The target is a phosphopantetheine-binding protein from Micromonosporaceae, possibly a single domain of it.

Target sequence: MIIESPVDTPSVPWHPRYEQVLREHLPDAAATLRGSDSLFDLGLDSFDMVELLVALEAAFGVIFPDETLTADTFATVGSLWAALAELLPTPPDGLADNSPPRADDRSGGR

Starting nanobody (VHH), numbered sequentially along the chain: DVQLVESGGGLVQPGGSLRLSCAASGRTFSSYAMGWFRQAPGKEREFVVAITSGGSTEDAVSLEGRFTISRDNAKNTVYLQINSLRPEDTAVYYCASGSITRLRLLRLPIFYGYWGQGTLVTVSS

Predicted complex (target, then binder):
């Protein structure tokens, strides 16, 4: 079982549920995930990627279009998140609007 | 682990037919989806046809139904029947296996974990 806490990590560009689902499929404990981390280097093989795809579709209620299911999409933590984020039906007032009361700065997240 | 070995490739004339075989070794062959892909010289690998463990099939629309997959779980073997061969069908043909249950995912090579070494089909007059 991999148990990771993102509390020690600077804010990340992806939804916390994305990271939760991703970590359920990682074989090794990692203290920090970065967008540039290779999914293959994190230990995901082709079978894990199928399971991860299905889990993400279920968790977010989306279906990845076939044209997005490429090696580039599954290259890194960041590239997979980016493809998923494009499918979300209604981003709130922008993923970048997680700042305190104003929404004109990207500090703190996406 | 699964090992896959293709056979049956060779030189054929346009309009002919050919049957390729893919013998699998290892456990649980019957629980895997099986697919055929091909790669012509200088081109990227492309999907040909695949079959789920339950027997549902998916084929490349551009191949006009000339390629038919079947499986024999008792022999741990999957077959590719190729009819009405054309020169553009010249390629190395690869067998692949993966834990894929959805038809739309069968055409995507990234979801296949095991691959054979390939068998060459040459279509020439």

All structures and binding outcomes here were computed, and none was measured.

The first variant modified the binder's CDR3 through G98P, R104Y and L108I, and its predicted affinity fell. In the starting design, R104 formed salt bridges with target E57 and D66 and a hydrogen bond to the backbone of F64. Binder L108 rested on target L69, while G98 only grazed F47. The variant could not be placed reliably. Losing arginine's charge beside an acidic patch was a plausible cause, although proline could also have distorted the loop. The starting design remained the incumbent, the best so far.

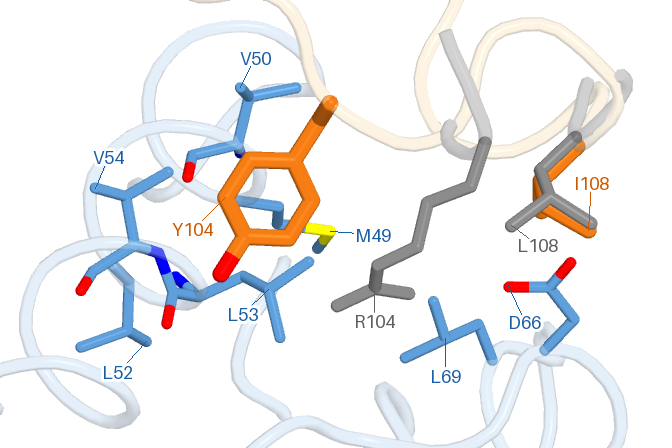
R104Y and L108I overlaid on the earlier pose near target L53, D66 and L69, with old side chains gray, new ones orange and target residues blue. In every panel, a dashed line is a polar contact in that particular model; the text follows the consensus of the predictions, so the two can differ.

R104I and R107Y were evaluated together, and the computed effect on binding was unfavorable. Both CDR3 arginines had paired with target D66, and R104 also with E57. Neither replacement could form a salt bridge, which may explain why no dependable binding mode emerged. The incumbent stayed.

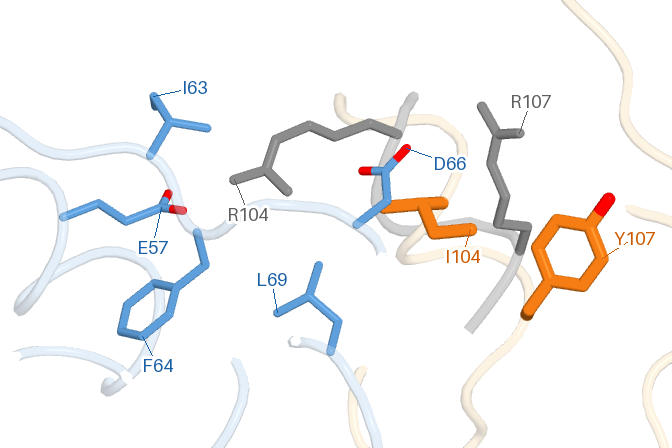
R104I and R107Y with target E57, F64 and D66.

The binder bearing Y32I, L105I and G113Y underperformed the incumbent in prediction. Y32, in CDR1, had leaned on target F47. In CDR3, L105 had met target helix residue L53, and G113 had lain at the edge of S46 and F47. The variant's pose was too uncertain to show whether reshaped hydrophobic contacts or added bulk did the damage, and it was dropped.

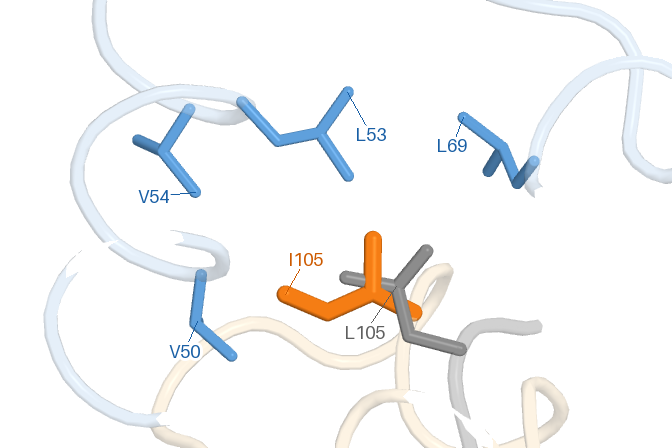
L105I with target V50, L53, V54 and L69.

S99M, R102Y and I110M, all in CDR3, left predicted binding about where it was. Binder M99 kept serine's contact with target F47, and Y102 traded a salt bridge to E57 for nonpolar contact with V54. The flexible M110 reached target L69 and T70 as well as F74, while binder F111 lost F74. Gains and losses may have cancelled, and the incumbent was kept.

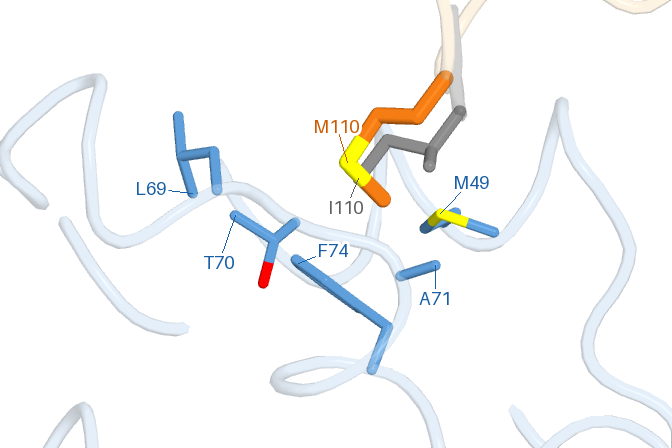
I110M with target L69, T70 and F74.

After L108F and G113R, the modelled interface was plausibly far more stable. Binder F108 covered target D66 as well as L69, and R113 bridged to D45 while lying against F47. Elsewhere, binder R102 moved from target E57 to V54, I110 gained L69, and F111 lost F74. The broader ring and the new charge pair were both credible sources of the gain. This variant became the incumbent, with both mutations carried forward.

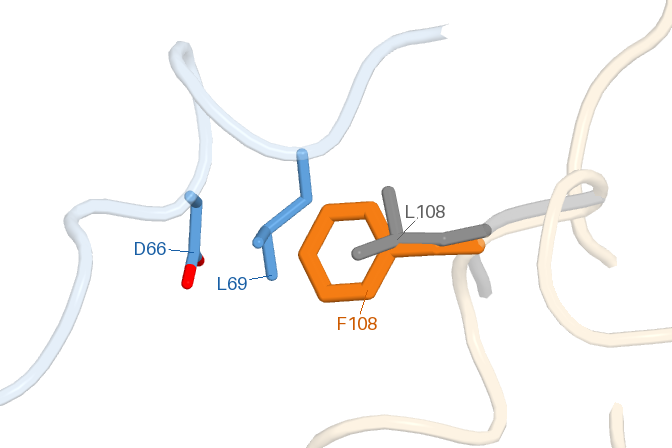
L108F with target D66 and L69.

With G98S, R102I and Y114F in CDR3, predicted affinity fell sharply. Binder R102 had lain against target V54, while G98 and Y114 had only brushed F47. Such modest contacts did not explain why the variant had no trustworthy pose, though replacing glycine might have altered the loop's shape. The incumbent stood.

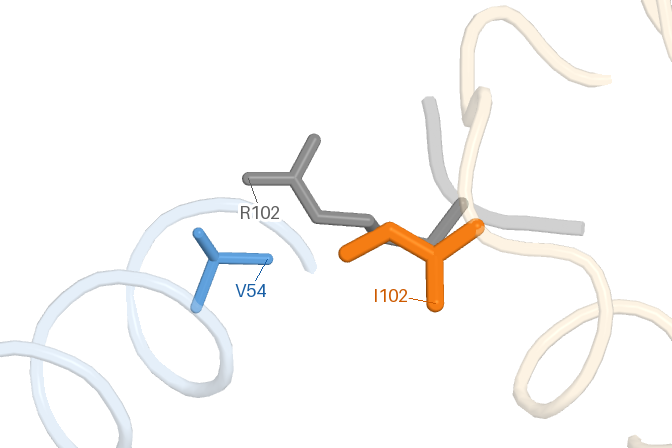
R102I with target V54.

For S99F, I110F and R113D, the computed call was unfavorable. Binder F99 still met target F47. F110 kept target T70, A71 and F74 and added M49, but lacked isoleucine's contact with L69 and backbone hydrogen bond to S46. Binder D113 hydrogen-bonded to S46, giving up arginine's salt bridge to D45 and contact with F47. A negative charge near target D45 may have been costly, and none of these mutations was retained.

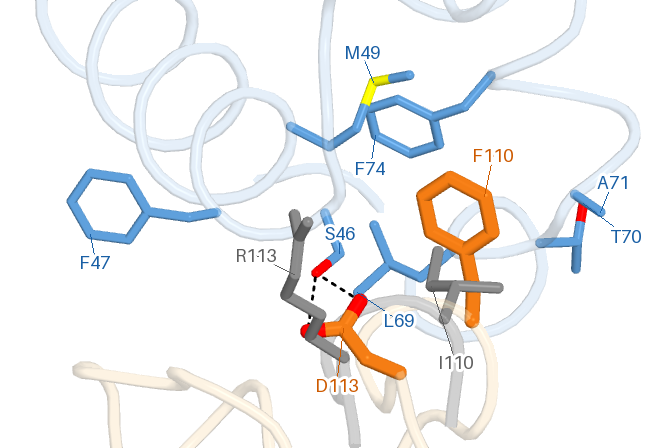
I110F and R113D with target S46, F47, M49, T70, A71 and F74.

The variant carrying G98F and F108Y was predicted to fall far short of the incumbent, and was discarded. Binder F108 had covered target D66 and L69, and G98 had scarcely reached F47. With no reliable placement, the cause stayed open: the new hydroxyl may have fitted poorly, or a large ring may have crowded the base of CDR3.

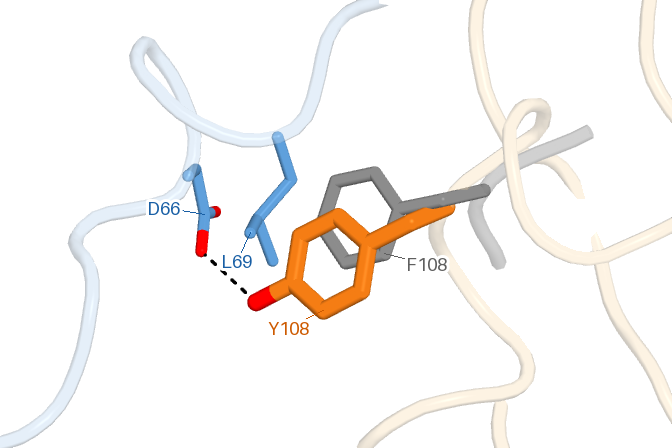
F108Y with target D66 and L69.

R104Y and R113N pushed predicted binding steeply downward. In the incumbent, binder R104 paired with target E57, and R113 paired with D45 while touching F47. Neutral replacements removed the charge complementarity at both sites, a likely reason that the variant found no convincing pose. Both arginines stayed.

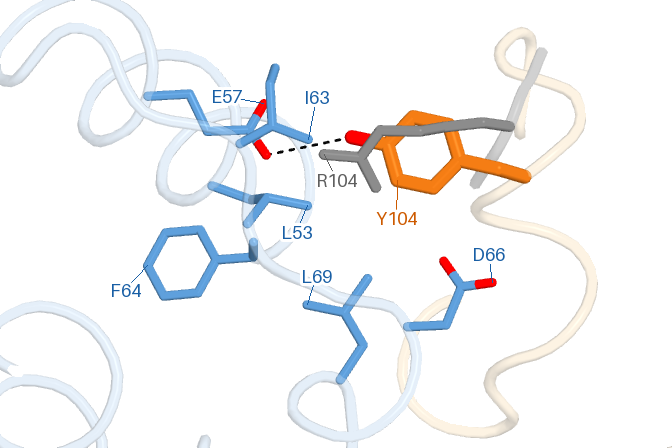
R104Y with target L53, E57, F64 and D66.

The modelled interface after L105A and R113H was plausibly much less stable. The short binder A105 touched target V50 instead of L53. H113 contacted target D45, S46 and F47 and hydrogen-bonded to S46, but formed no salt bridge. These contacts apparently did not make up for the lost leucine and charge, so the incumbent remained.

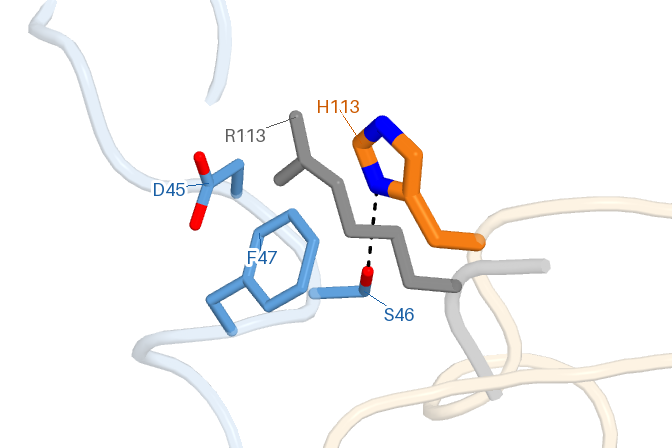
R113H with target D45, S46 and F47.

When the binder was modified through L105I and Y112M, its expected affinity dropped a long way. Like alanine, I105 met target V50 rather than L53. M112, in CDR3, made a backbone hydrogen bond to target S46, which tyrosine had only skimmed. Binder F111 regained target F74, but R102 lost V54 and I110 lost L69. The repeated loss of L53 suggested that leucine's shape mattered beyond its hydrophobicity. The variant was set aside.

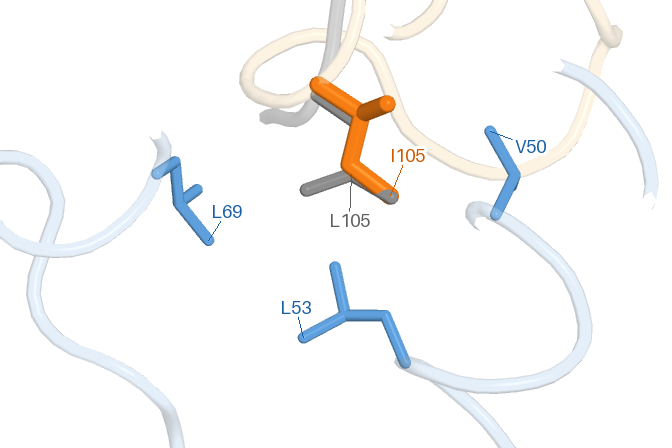
L105I with target V50, L53 and L69.

I100F and F111S were evaluated next, and the prediction was strongly unfavorable. In CDR3, I100 had only grazed target V50, whereas F111 had filled a hydrophobic patch formed by M49, V50, L53 and L69. No credible complex was obtained. A small polar serine in place of that ring was the likelier culprit, though it was not tested alone. The incumbent was unchanged.

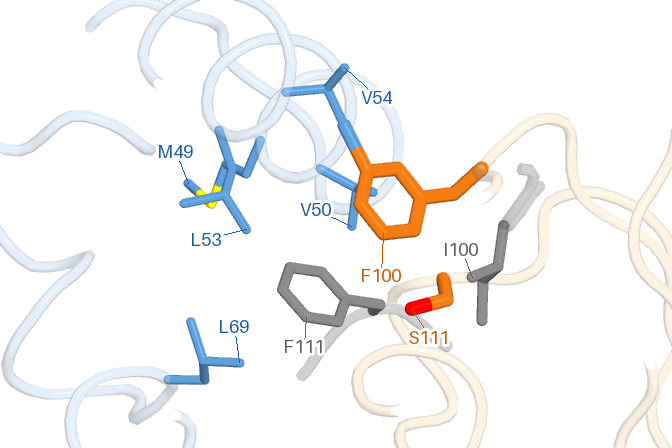
F111S and I100F with target M49, V50, L53, V54 and L69.

The binder bearing F108K and R113G did worse than the incumbent in prediction. K108 kept contact with target D66 and L69, and added a salt bridge to D66 and a hydrogen bond to its backbone. Binder G113 lost the bridge to target D45 and only brushed S46 and F47. The new polar bonds evidently did not offset losing the ring, the arginine or both, and neither mutation was kept.

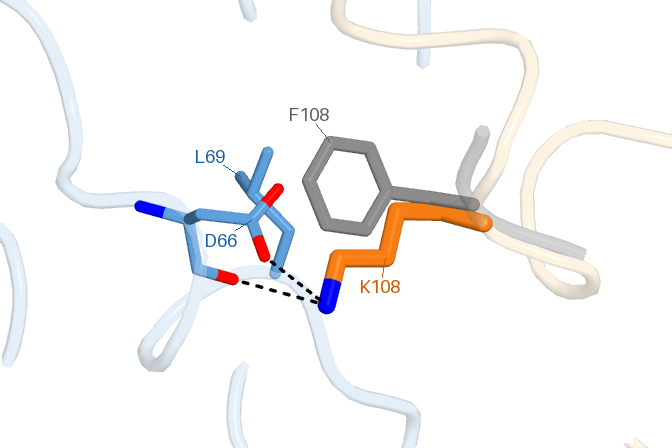
F108K with target D66 and L69.

L105H, F108I and F111Y drove computed binding far downward. The original CDR3 side chains had together covered target M49, V50, L53, D66 and L69. The variant's position on the target was unresolved, but adding polar groups at 105 and 111 while removing the ring at 108 probably suited this largely nonpolar surface poorly. The incumbent held.

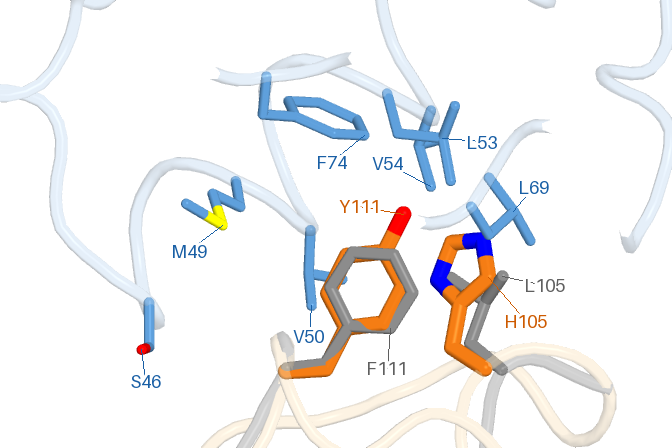
F111Y and L105H overlaid on the earlier pose near target M49, V50, L53, L69 and F74.

With Y32L and S99I, the predicted interface was plausibly more stable. Both binder positions had touched target F47. L32 made no consistent contact, so the CDR1 tyrosine appeared dispensable, while I99 stayed against the ring. A compact hydrophobic side chain may have suited F47 better than serine did, though the contacts alone did not establish this. Both mutations passed into the new incumbent.

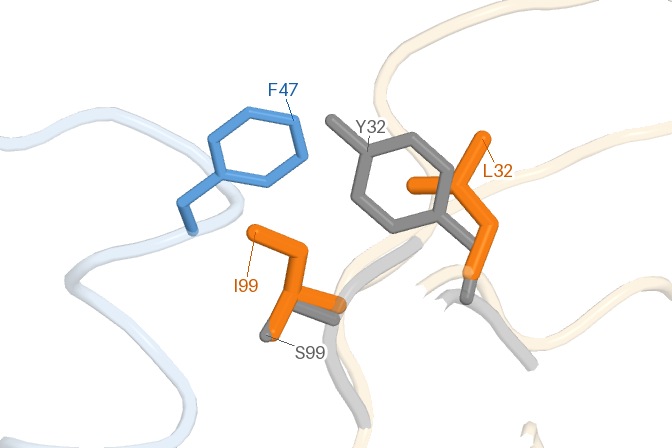
S99I and Y32L with target F47.

I99W, R107Y and I110Q lowered predicted affinity greatly. Binder I99 had rested on target F47, and R107 no longer had a regular partner. I110 had sat among target L69, T70, A71 and F74, with its backbone bonded to S46. The variant yielded no dependable pose, perhaps because tryptophan was too bulky or glutamine too polar, and it was rejected.

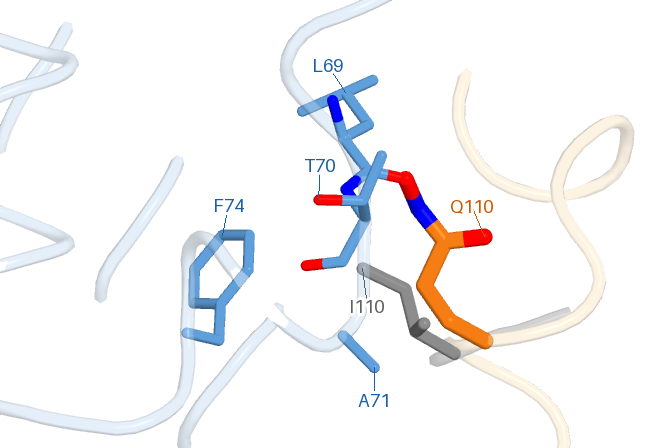
I110Q with target L69, T70, A71 and F74.

The computed verdict on R104I and I110L was strongly unfavorable. Binder R104 had held target E57 and the F64 backbone, neither of which isoleucine's side chain could bond to. Leucine preserved hydrophobicity at 110 but changed the branching beside target L69 and F74. The pose was again uncertain, so the effects could not be separated, and the incumbent stayed.

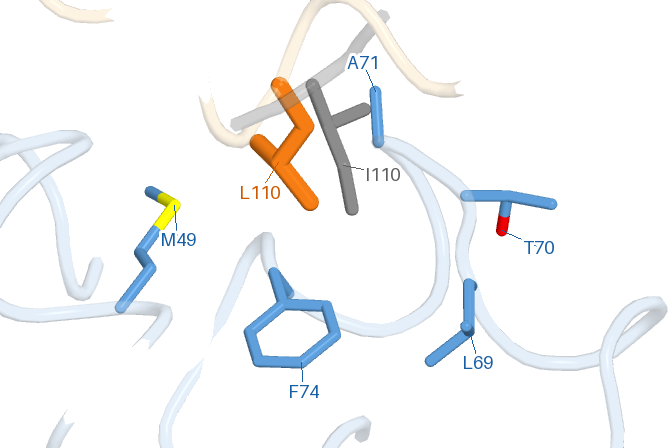
I110L with target M49, L69, T70, A71 and F74.

The variant with I110V, R113G and Y114Q outperformed the incumbent in prediction. The smaller V110 kept target T70 and A71 but released L69, F74 and the S46 hydrogen bond. Binder F111 took up F74, and the backbone of G113 bonded to S46. The D45 salt bridge disappeared, as did contact with F47 from 113 and 114, so that bridge was not essential. Valine may have left room for F111 to settle more fully. All three mutations were carried forward.

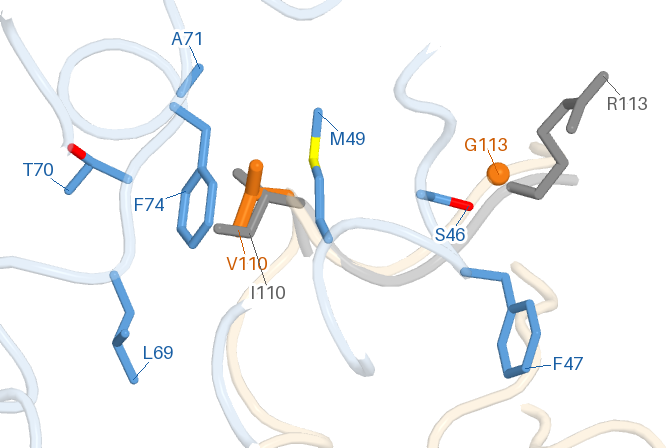
I110V and R113G with target S46, F47, T70, A71 and F74.

I99M, I100L and R104K sent predicted binding sharply downward. Binder M99 still met target F47, and L100 still only skimmed V50. K104, however, lost the salt bridge to target E57 and found no lasting partner, while binder R102 paired with E57 instead. This suggested that position 104 needed arginine's reach and hydrogen-bonding geometry as well as its charge. The incumbent was retained.

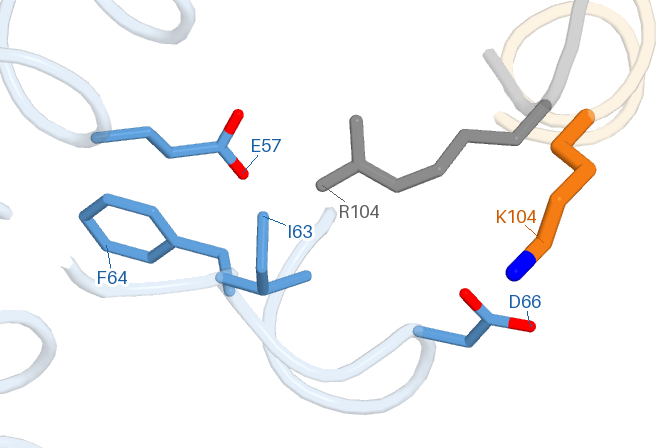
R104K with target E57, I63, F64 and D66.

The best design overall carried Y32L, S99I, L108F, I110V and Y114Q, with position 113 back at glycine. It was predicted to bind far better than the starting nanobody, with a confidently modelled interface.

Final sequence: DVQLVESGGGLVQPGGSLRLSCAASGRTFSSLAMGWFRQAPGKEREFVVAITSGGSTEDAVSLEGRFTISRDNAKNTVYLQINSLRPEDTAVYYCASGIITRLRLLRFPVFYGQWGQGTLVTVSS

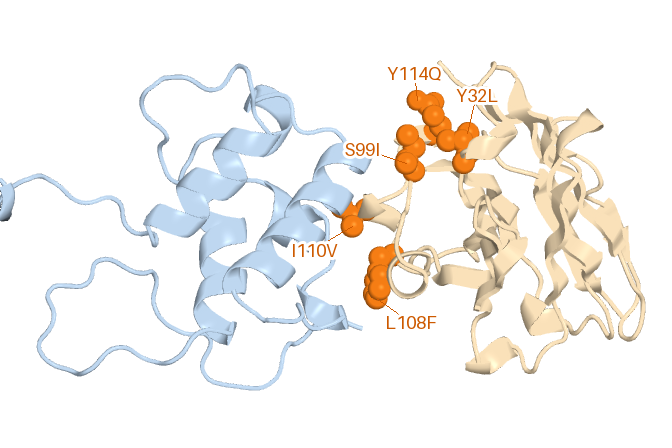
The final complex, with the target pale blue, the binder pale orange and the side chains that differ from the start as orange spheres.

The predictions favored a CDR3 that covered the target's hydrophobic helical surface and paired with an acidic residue beside it. Binder F111 was central, contacting target M49, V50, L53, L69 and F74. Around it, the preferred side chains were leucine at 105 against L53, phenylalanine at 108 over D66 and L69, a compact isoleucine at 99 against F47, and a small branched valine at 110 beside T70 and A71. Arginine at 104 supplied the salt bridge to target E57, R102 lay against V54, and G113 offered its backbone to S46. Binder positions 32 and 114 needed no steady contact.

The predictions disfavored every variant that replaced binder G98, R104, L105 or F111, even with substitutions as mild as lysine at 104 or isoleucine at 105. They also argued against aromatic bulk at 99 or 110, polar groups in the hydrophobic center, and trading the ring at 108 for an extra salt bridge. Because every variant combined mutations, these preferences remained inferences about individual positions.